A helical minibinder for a Carnobacterium histidine kinase N-terminal domain

The chemical problem at this site was a helical surface on which acidic side chains lay among nonpolar ones. A binder had to cover the nonpolar groups without cutting charges off from water and leaving them unpaired. The target was a histidine kinase N-terminal domain-containing protein from Carnobacterium, possibly a single domain of it. However reasonable they seem, all the structures and binding effects below were computed, and none was measured.

Target sequence: MNQKIYDYLKKHDLEFIDYWVNEYYIHSNEHTLRASEKDYLIEYRKECLFLFQASLDTQMKKTNLSDICQGIGEDRAAMSTPFKEVYFNFFEYSKAMLEFLIQHKKEEKIAVSYEELLEYMLLVRKHETENSYAIYSGYMDYTFKAVL

Starting binder: MSKKERIAELEEEKKEVTDEFNKADYQLYRIEVKRRRKKNGKGSEEDDKEMAKLKKEKEKAQAELQEINDLLAQ

Here is the predicted structure of the unmutated complex.
């Protein structure tokens, strides 16, 4: 685990969430589907911030976000969000994180090598595998109950 | 301690308390959503205890934020 990258992301969590929302999520089909709902983007930002902060905490602890991620999957199914939007938005998030870190490295705001960034992103991918499975499980659980 | 250093400490504390508030607020939202989707709408005693704890955490954080904002306004 790279402590320098961890500390940087923890300190700049709001800045990263703004990057994700403004550069990626606002252009997504999920946002388009929800743009007219009162306060949706405000609540979405809170969800993103919570998940980001909690995912950083799990890097220091042997815990996971399975219950919360399962609940998010259930929400999206209950809201009739197409599964492909849930699937792609989740993976676009890690792309956004890598881009954020590369940009900040190029701007000399964080002193790390590209090898260190890649190693950190392998750790992130491990956690993403667990979290995405929980999200998809929650989505499918809700969908099966609605069919039966 | 310089005024600039004191302001920076207050801003850092403000972020920490804001994070605590947002975490509790989101967790309450999650419990409320799960409760609405349960058959019969029945909550559990464990959920009721957790909700009460989270509401107290929100209230504490709000009071702390007010104190910090008052100090920053001086």
């Amino acid at each position: 685990m790279n402590q320098k990258i961890y500390d940087y992301l923890k300190k700049h969590d709001l800045e990263f969430i703004d990057y994700w929302v403004n550069e990626y999520y606002i252009h997504s089909n999920e946002h388009t589907l929800r743009a007219s709902e009162k306060d949706y983007l405000i609540e979405y930002r809170k969800e993103c911030l919570f998940l980001f902060q909690a995912s950083l905490d799990t890097q220091m602890k042997k815990t996971n976000l399975s219950d919360i991620c399962q609940g998010i999957g259930e929400d999206r199914a209950a809201m009739s969000t197409p599964f492909k939007e849930v699937y792609f938005n989740f993976f676009e998030y890690s792309k956004a994180m890598l881009e954020f870190l590369i940009q900040h490295k190029k701007e000399e705001k964080i002193a790390v090598s590209y090898e260190e960034l890649l190693e950190y992103m392998l750790l992130v991918r491990k956690h993403e595998t667990e979290n995405s499975y929980a999200i998809y499980s929650g989505y499918m659980d809700y969908t099966f109950k609605a069919v039966l | 301690m310089s005024k600039k250093e004191r302001i920076a400490e207050l801003e850092e504390e403000k972020k920490e308390v804001t994070d605590e508030f947002n975490k509790a607020d989101y967790q309450l939202y999650r419990i409320e959503v799960k409760r609405r989707r349960k058959k019969n709408g029945k909550g559990s005693e464990e959920d009721d205890k957790e909700m009460a704890k989270l509401k107290k955490e929100k209230e504490k954080a709000q009071a702390e934020l007010q104190e910090i904002n008052d100090l920053l306004a001086q």

The 74-residue starting binder had no reliably predicted position on the target. Each mutant was made from, and compared with, the best design up to that point, called the parent. Substitutions always refer to the binder.

Mutant 1. Y29K and V33K were made in the first helix and M51L in the second, with no dependable starting contacts to consult. The mutant ranked better and became the parent. It adopted a defined pose in which K33 formed a salt bridge with target D75, while K29 and L51 made no consistent contact. Added positive charge plausibly suited the acidic surface, though no substitution was tested alone.

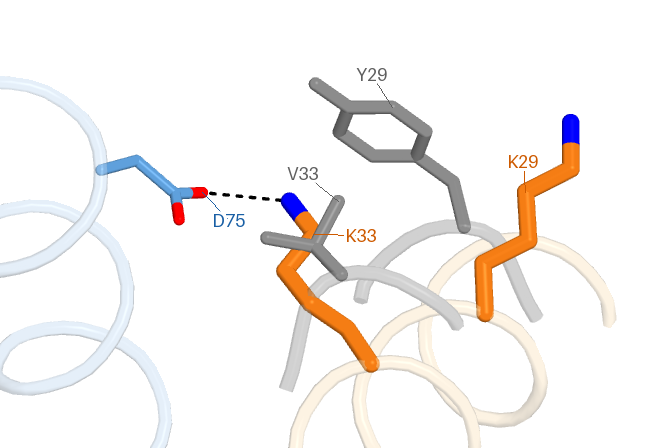
V33K and Y29K are shown with target D75, with old side chains in gray, new ones in orange and target residues in blue. The close-ups each come from a single predicted structure, whose polar contacts are dashed; the text follows the consensus of the predictions, so the two can differ.

Mutant 2. K23L and K33I replaced two first-helix lysines. K23 had rested against target F50 and Q53 and paired with D57, and K33 had paired with target D75. Predicted binding was greatly reduced, and no credible pose remained. Neither aliphatic replacement could form a salt bridge, a likely cost, but their separate effects were unknown.

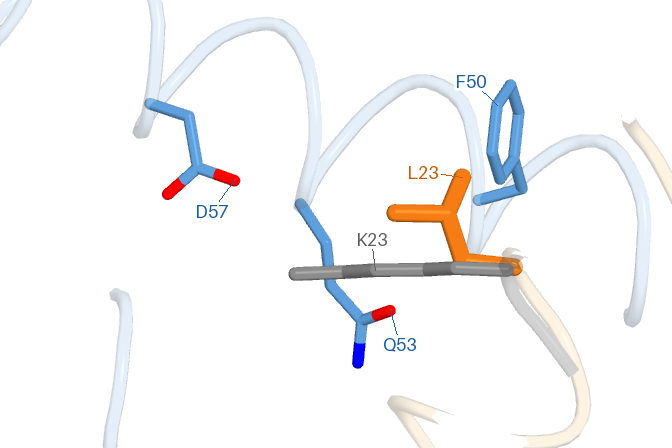
K23L is overlaid on the parent's pose beside target F50, Q53 and D57.

Mutant 3. K33Q and R37Q altered neighboring turns of the first helix, where K33 had paired with target D75 and R37 with both E74 and D75. The mutant ranked far worse and could not be placed with confidence. Glutamine can donate hydrogen bonds but is neutral, which suggested that polarity alone was not enough opposite these carboxylates.

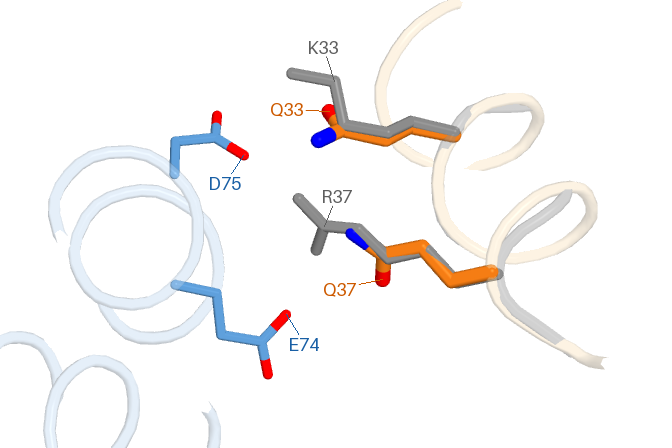
R37Q and K33Q are overlaid on the parent's pose beside target E74 and D75.

Mutant 4. R37L changed only the arginine that bridged target E74 and D75. The predicted effect was strongly negative, and the pose became uncertain. As a lone substitution, it showed that the parent depended on R37, probably because a long, positive side chain could engage the adjacent acids where leucine could not.

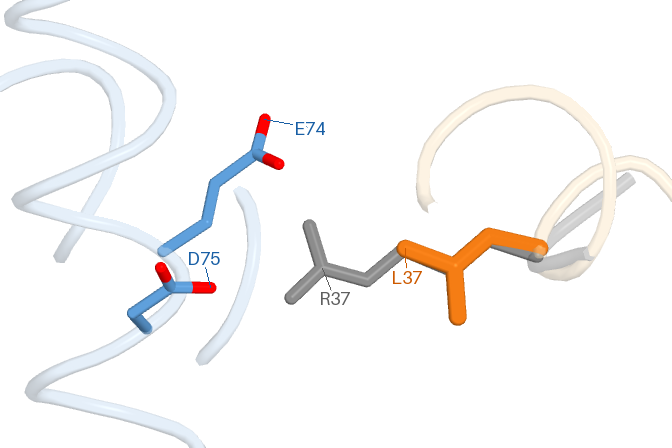
R37L is overlaid on the parent's pose beside target E74 and D75.

Mutant 5. R30N, K33L and R37K were combined along the first helix. R30 had lain against target I68, while K33 and R37 had made the salt bridges to the target's E74/D75 pair. The mutant underperformed badly in silico, with no dependable pose. Keeping a charge at 37 was insufficient with those at 30 and 33 gone, so whether lysine could stand in for R37 remained open.

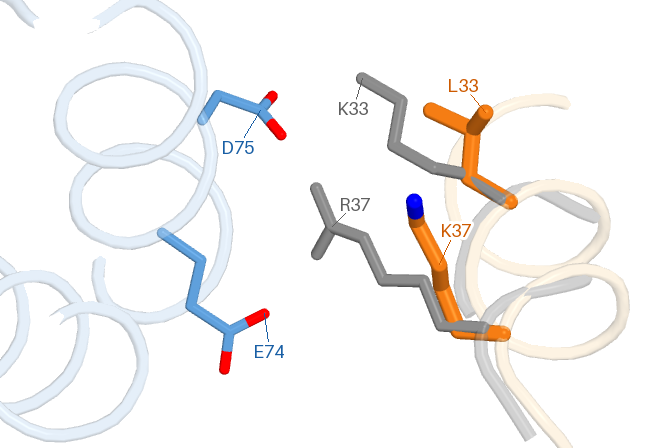
R37K and K33L are overlaid on the parent's pose beside target E74 and D75.

Mutant 6. D19Q accompanied R37Q. First-helix D19 had touched and hydrogen-bonded to target Q53, close to the like charge of target D13; R37 had bridged target E74 and D75. The pair was predicted to be severely damaging and gave no clear binding position. Losing R37 could have explained this by itself, masking any benefit from easing the repulsion at D19.

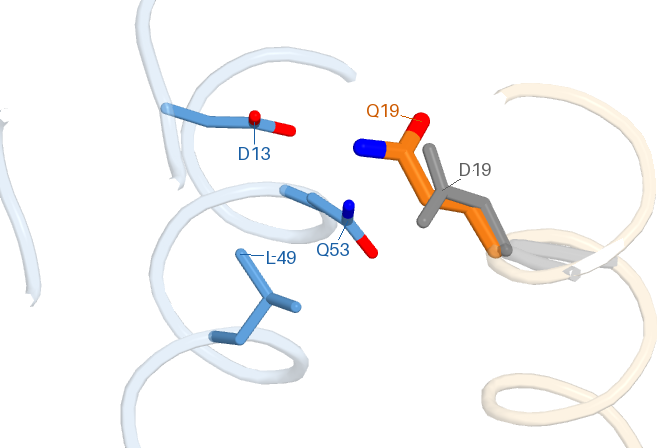
D19Q is overlaid on the parent's pose beside target D13, L49 and Q53.

Mutant 7. Q27L replaced a first-helix glutamine that had packed against target F50. Predicted binding was greatly improved, and this mutant became the parent. L27 met the same ring, probably offering it a better nonpolar partner than an amide had. Elsewhere, R30 gained a hydrogen bond to the backbone of target G71 and a salt bridge with D75, while K23 lost its bridge to target D57. The benefit may therefore have included a small resettling of the helix.

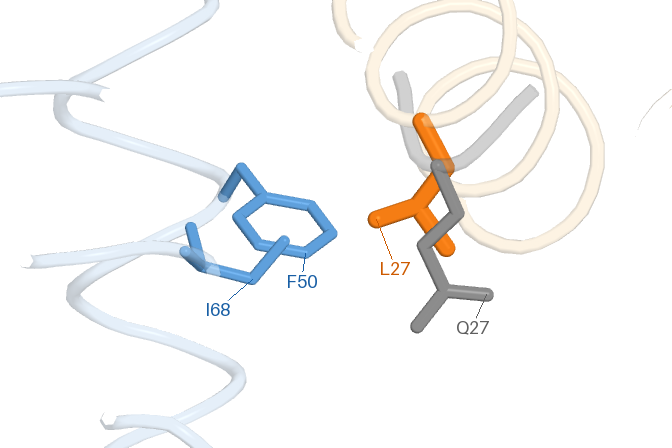
Q27L is shown with target F50 and I68.

Mutant 8. D19L and R30I replaced two charged residues. D19 had hydrogen-bonded to target Q53 near D13, and R30 had engaged target G71 and D75. The mutant ranked worse, and the parent stayed. In a shifted pose, L19 touched target F50, Q53, A54 and D57, and I30 touched G71 and D75. Binder K15 lost target D13 and L14, and binder E20 came near the like-charged target D57. The new packing apparently did not repay the lost polar interactions and the displacement.

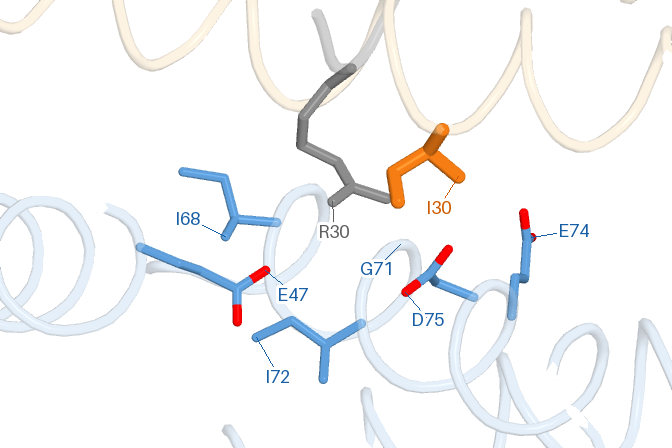
R30I is shown with target E47, I68, G71, I72, E74 and D75.

Mutant 9. K15R, Y26L and R30L spanned much of the first helix. K15 had paired with target D13 and touched L14, Y26 had hydrogen-bonded to target E47 and packed against E47 and F50, and R30 had engaged target G71 and D75. Predicted binding fell sharply, leaving no trustworthy pose. K15R preserved charge, so the leucines, whose side chains cannot hydrogen-bond, were the likelier causes.

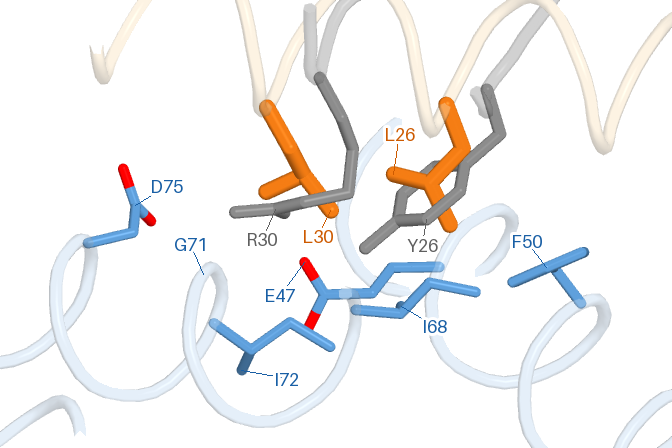
R30L and Y26L are overlaid on the parent's pose beside target E47, F50, I68, G71, I72 and D75.

Mutant 10. T18S changed a first-helix residue with no regular target contact, and R30H changed the arginine at target G71 and D75. The mutant outperformed the parent in silico and replaced it. S18 remained uninvolved, whereas H30 hydrogen-bonded to target D67 and packed against D67 and I68. Binder N22 gained a hydrogen bond to the backbone of target K46, Y26 reached target I68, and K34 paired with target D67, although K23 left target Q53. Histidine's compact, polar ring probably allowed this fit, but T18S could not be excluded as a contributor.

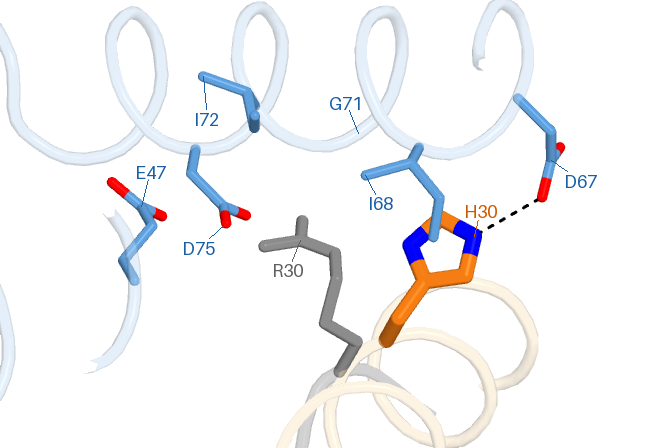
R30H is shown with target E47, D67, I68, G71, I72 and D75.

Mutant 11. L28I in the first helix and E64K in the second altered residues that had no lasting contact with the target. Predicted binding was essentially unchanged, and the parent was kept. Neither replacement engaged the target, suggesting that extra positive charge offered little away from the interface.

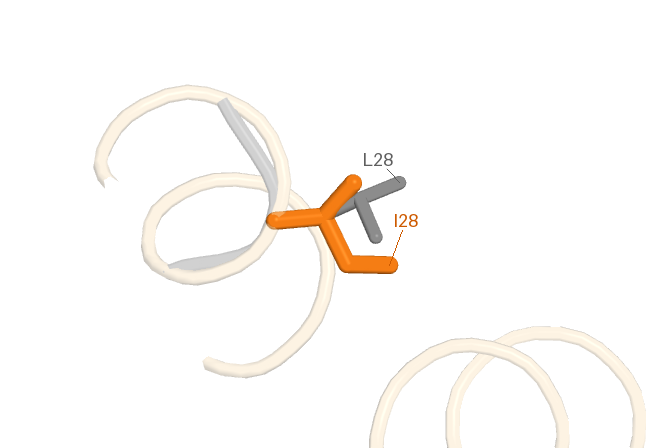
L28I is shown, with no target residue near enough to draw.

Mutant 12. N22D, Y26N and L27Q changed the middle of the first helix. N22 had hydrogen-bonded to the backbone of target K46, Y26 had contacted target E47, F50 and I68, and L27 had packed against F50. The mutant ranked far worse and lacked a reliable pose. It reversed the helpful Q27L, removed an aromatic ring and added an acid near target E47, any of which could have contributed.

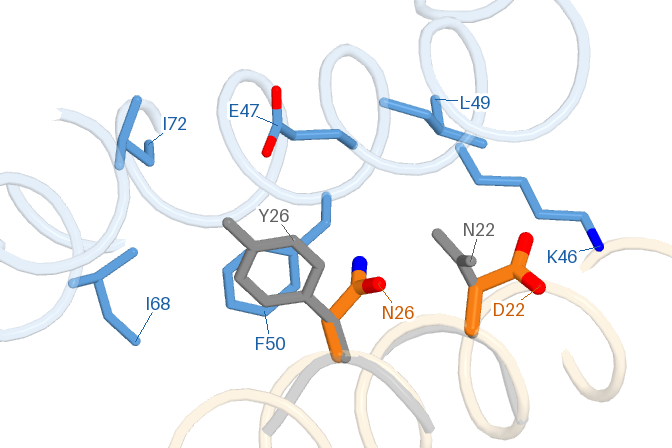
Y26N and N22D are overlaid on the parent's pose beside target K46, E47, L49, F50, I68 and I72.

Mutant 13. K42G in the loop was combined with K55R and E64K in the second helix, where none of the original residues had consistently touched the target. The set was predicted to be tolerated, without a gain, and was not carried forward. The replacements also made no regular contact, which probably explained the indifference.

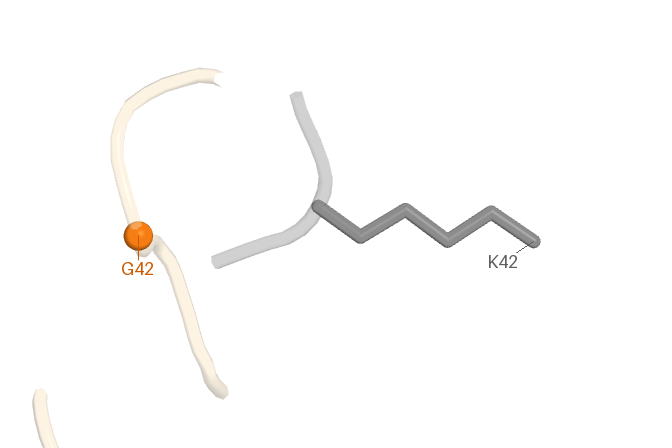
K42G is shown with the parent overlaid on the mutant's pose and no target residue near enough to draw.

Mutant 14. E12A and F21D in the first helix joined S44T in the loop, all at positions without persistent target contacts. The mutant ranked about level with the parent, which stayed. The new side chains remained out of contact, so even exchanging an aromatic ring for an acid apparently mattered little to predicted binding.

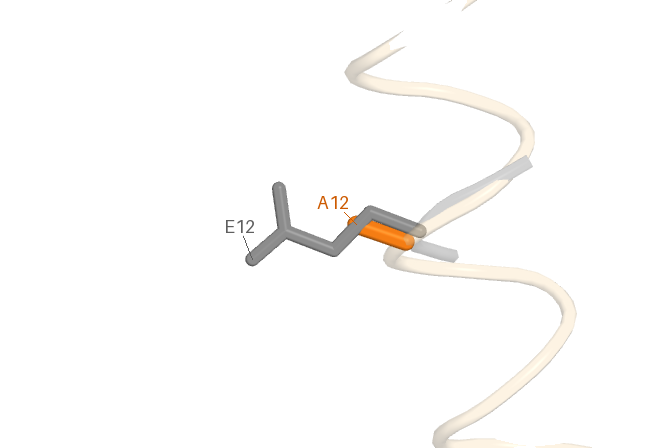
E12A is shown, with no target residue near enough to draw.

Mutant 15. N22M and Y26R replaced the asparagine bonded to the backbone of target K46 and the tyrosine lying against target E47, F50 and I68. The predicted effect was strongly negative, with no convincing pose. Arginine might have paired with E47, but probably could not reproduce tyrosine's packing. Methionine also lacked asparagine's hydrogen-bonding amide, so the cause could not be narrowed to one position.

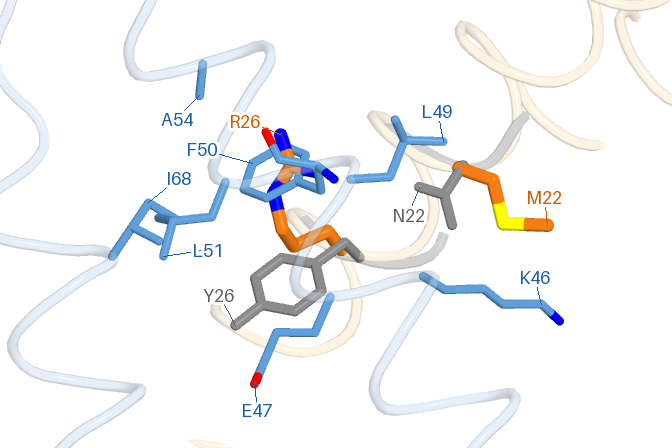
N22M and Y26R are overlaid on the parent's pose beside target K46, E47, L49, F50, L51, A54 and I68.

Mutant 16. S44T was made alone, at a loop serine that had no stable contact with the target. The predicted effect was neutral, and the parent was retained. Threonine did not engage the target either, so its extra methyl group presumably had nothing to add.

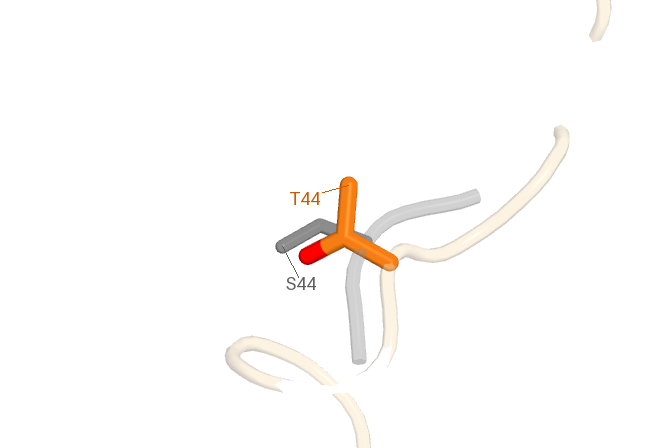
S44T is shown, with no target residue near enough to draw.

Mutant 17. Y26M and R37F replaced the tyrosine at target E47, F50 and I68 and the arginine that touched target E74 and bridged E74 and D75. The mutant underperformed by a wide margin in silico and had no secure pose. Methionine lacked the ring and hydroxyl, and phenylalanine offered the acids no charge. Given the result of R37L, the change at 37 may have sufficed.

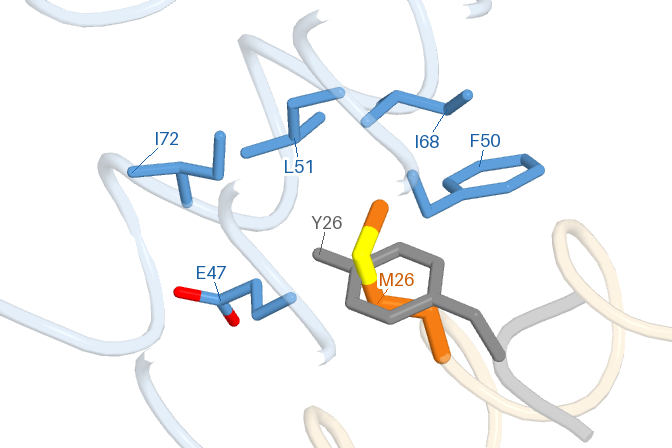
Y26M is overlaid on the parent's pose beside target E47, F50, L51, I68 and I72.

The best design overall was mutant 10, carrying T18S, Q27L, Y29K, R30H, V33K and M51L. It ranked far better than the start and had a confidently predicted interface.

Final binder: MSKKERIAELEEEKKEVSDEFNKADYLLKHIEKKRRRKKNGKGSEEDDKELAKLKKEKEKAQAELQEINDLLAQ

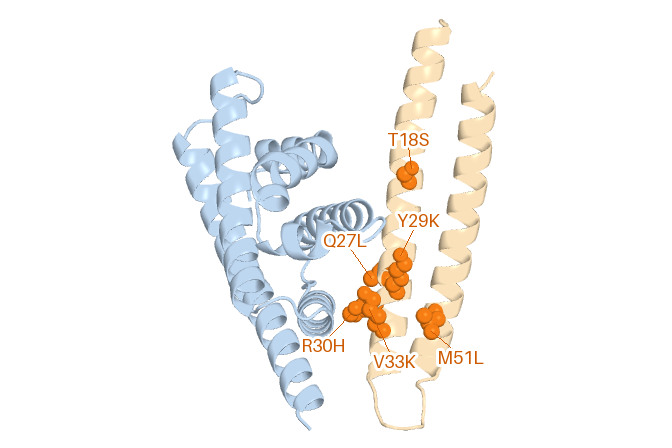
The final complex is shown with the target in pale blue, the binder in pale orange and side chains that differ from the start as orange spheres.

The predictions favored one helical face with a largely nonpolar center and positive charges toward its ends. At the center, target F50 was covered by binder K23, Y26 and L27, with leucine clearly preferred to glutamine at 27. Y26 supplied a ring for target F50 and I68 and a hydrogen bond for E47. Every mutant lacking it ranked far worse, although it was never replaced alone. Position 30 appeared to suit a side chain able both to pack and to hydrogen-bond, as histidine did at target D67 and I68.

Around that center, the predictions favored long, basic side chains facing the acids: binder R37 at target E74 and D75, K33 at D75, K34 at D67, K29 at E43 and K15 at D13. R37 had the most direct support. The small polar residues N22 and D19 hydrogen-bonded to the target's K46 backbone and Q53, respectively, and D19's closeness to target D13 remained unresolved. The changes to avoid were neutralizing 33 or 37, removing Y26, and trading polar contacts for nonpolar bulk outside the F50 patch. Substitutions confined to positions away from the interface offered no predicted gain.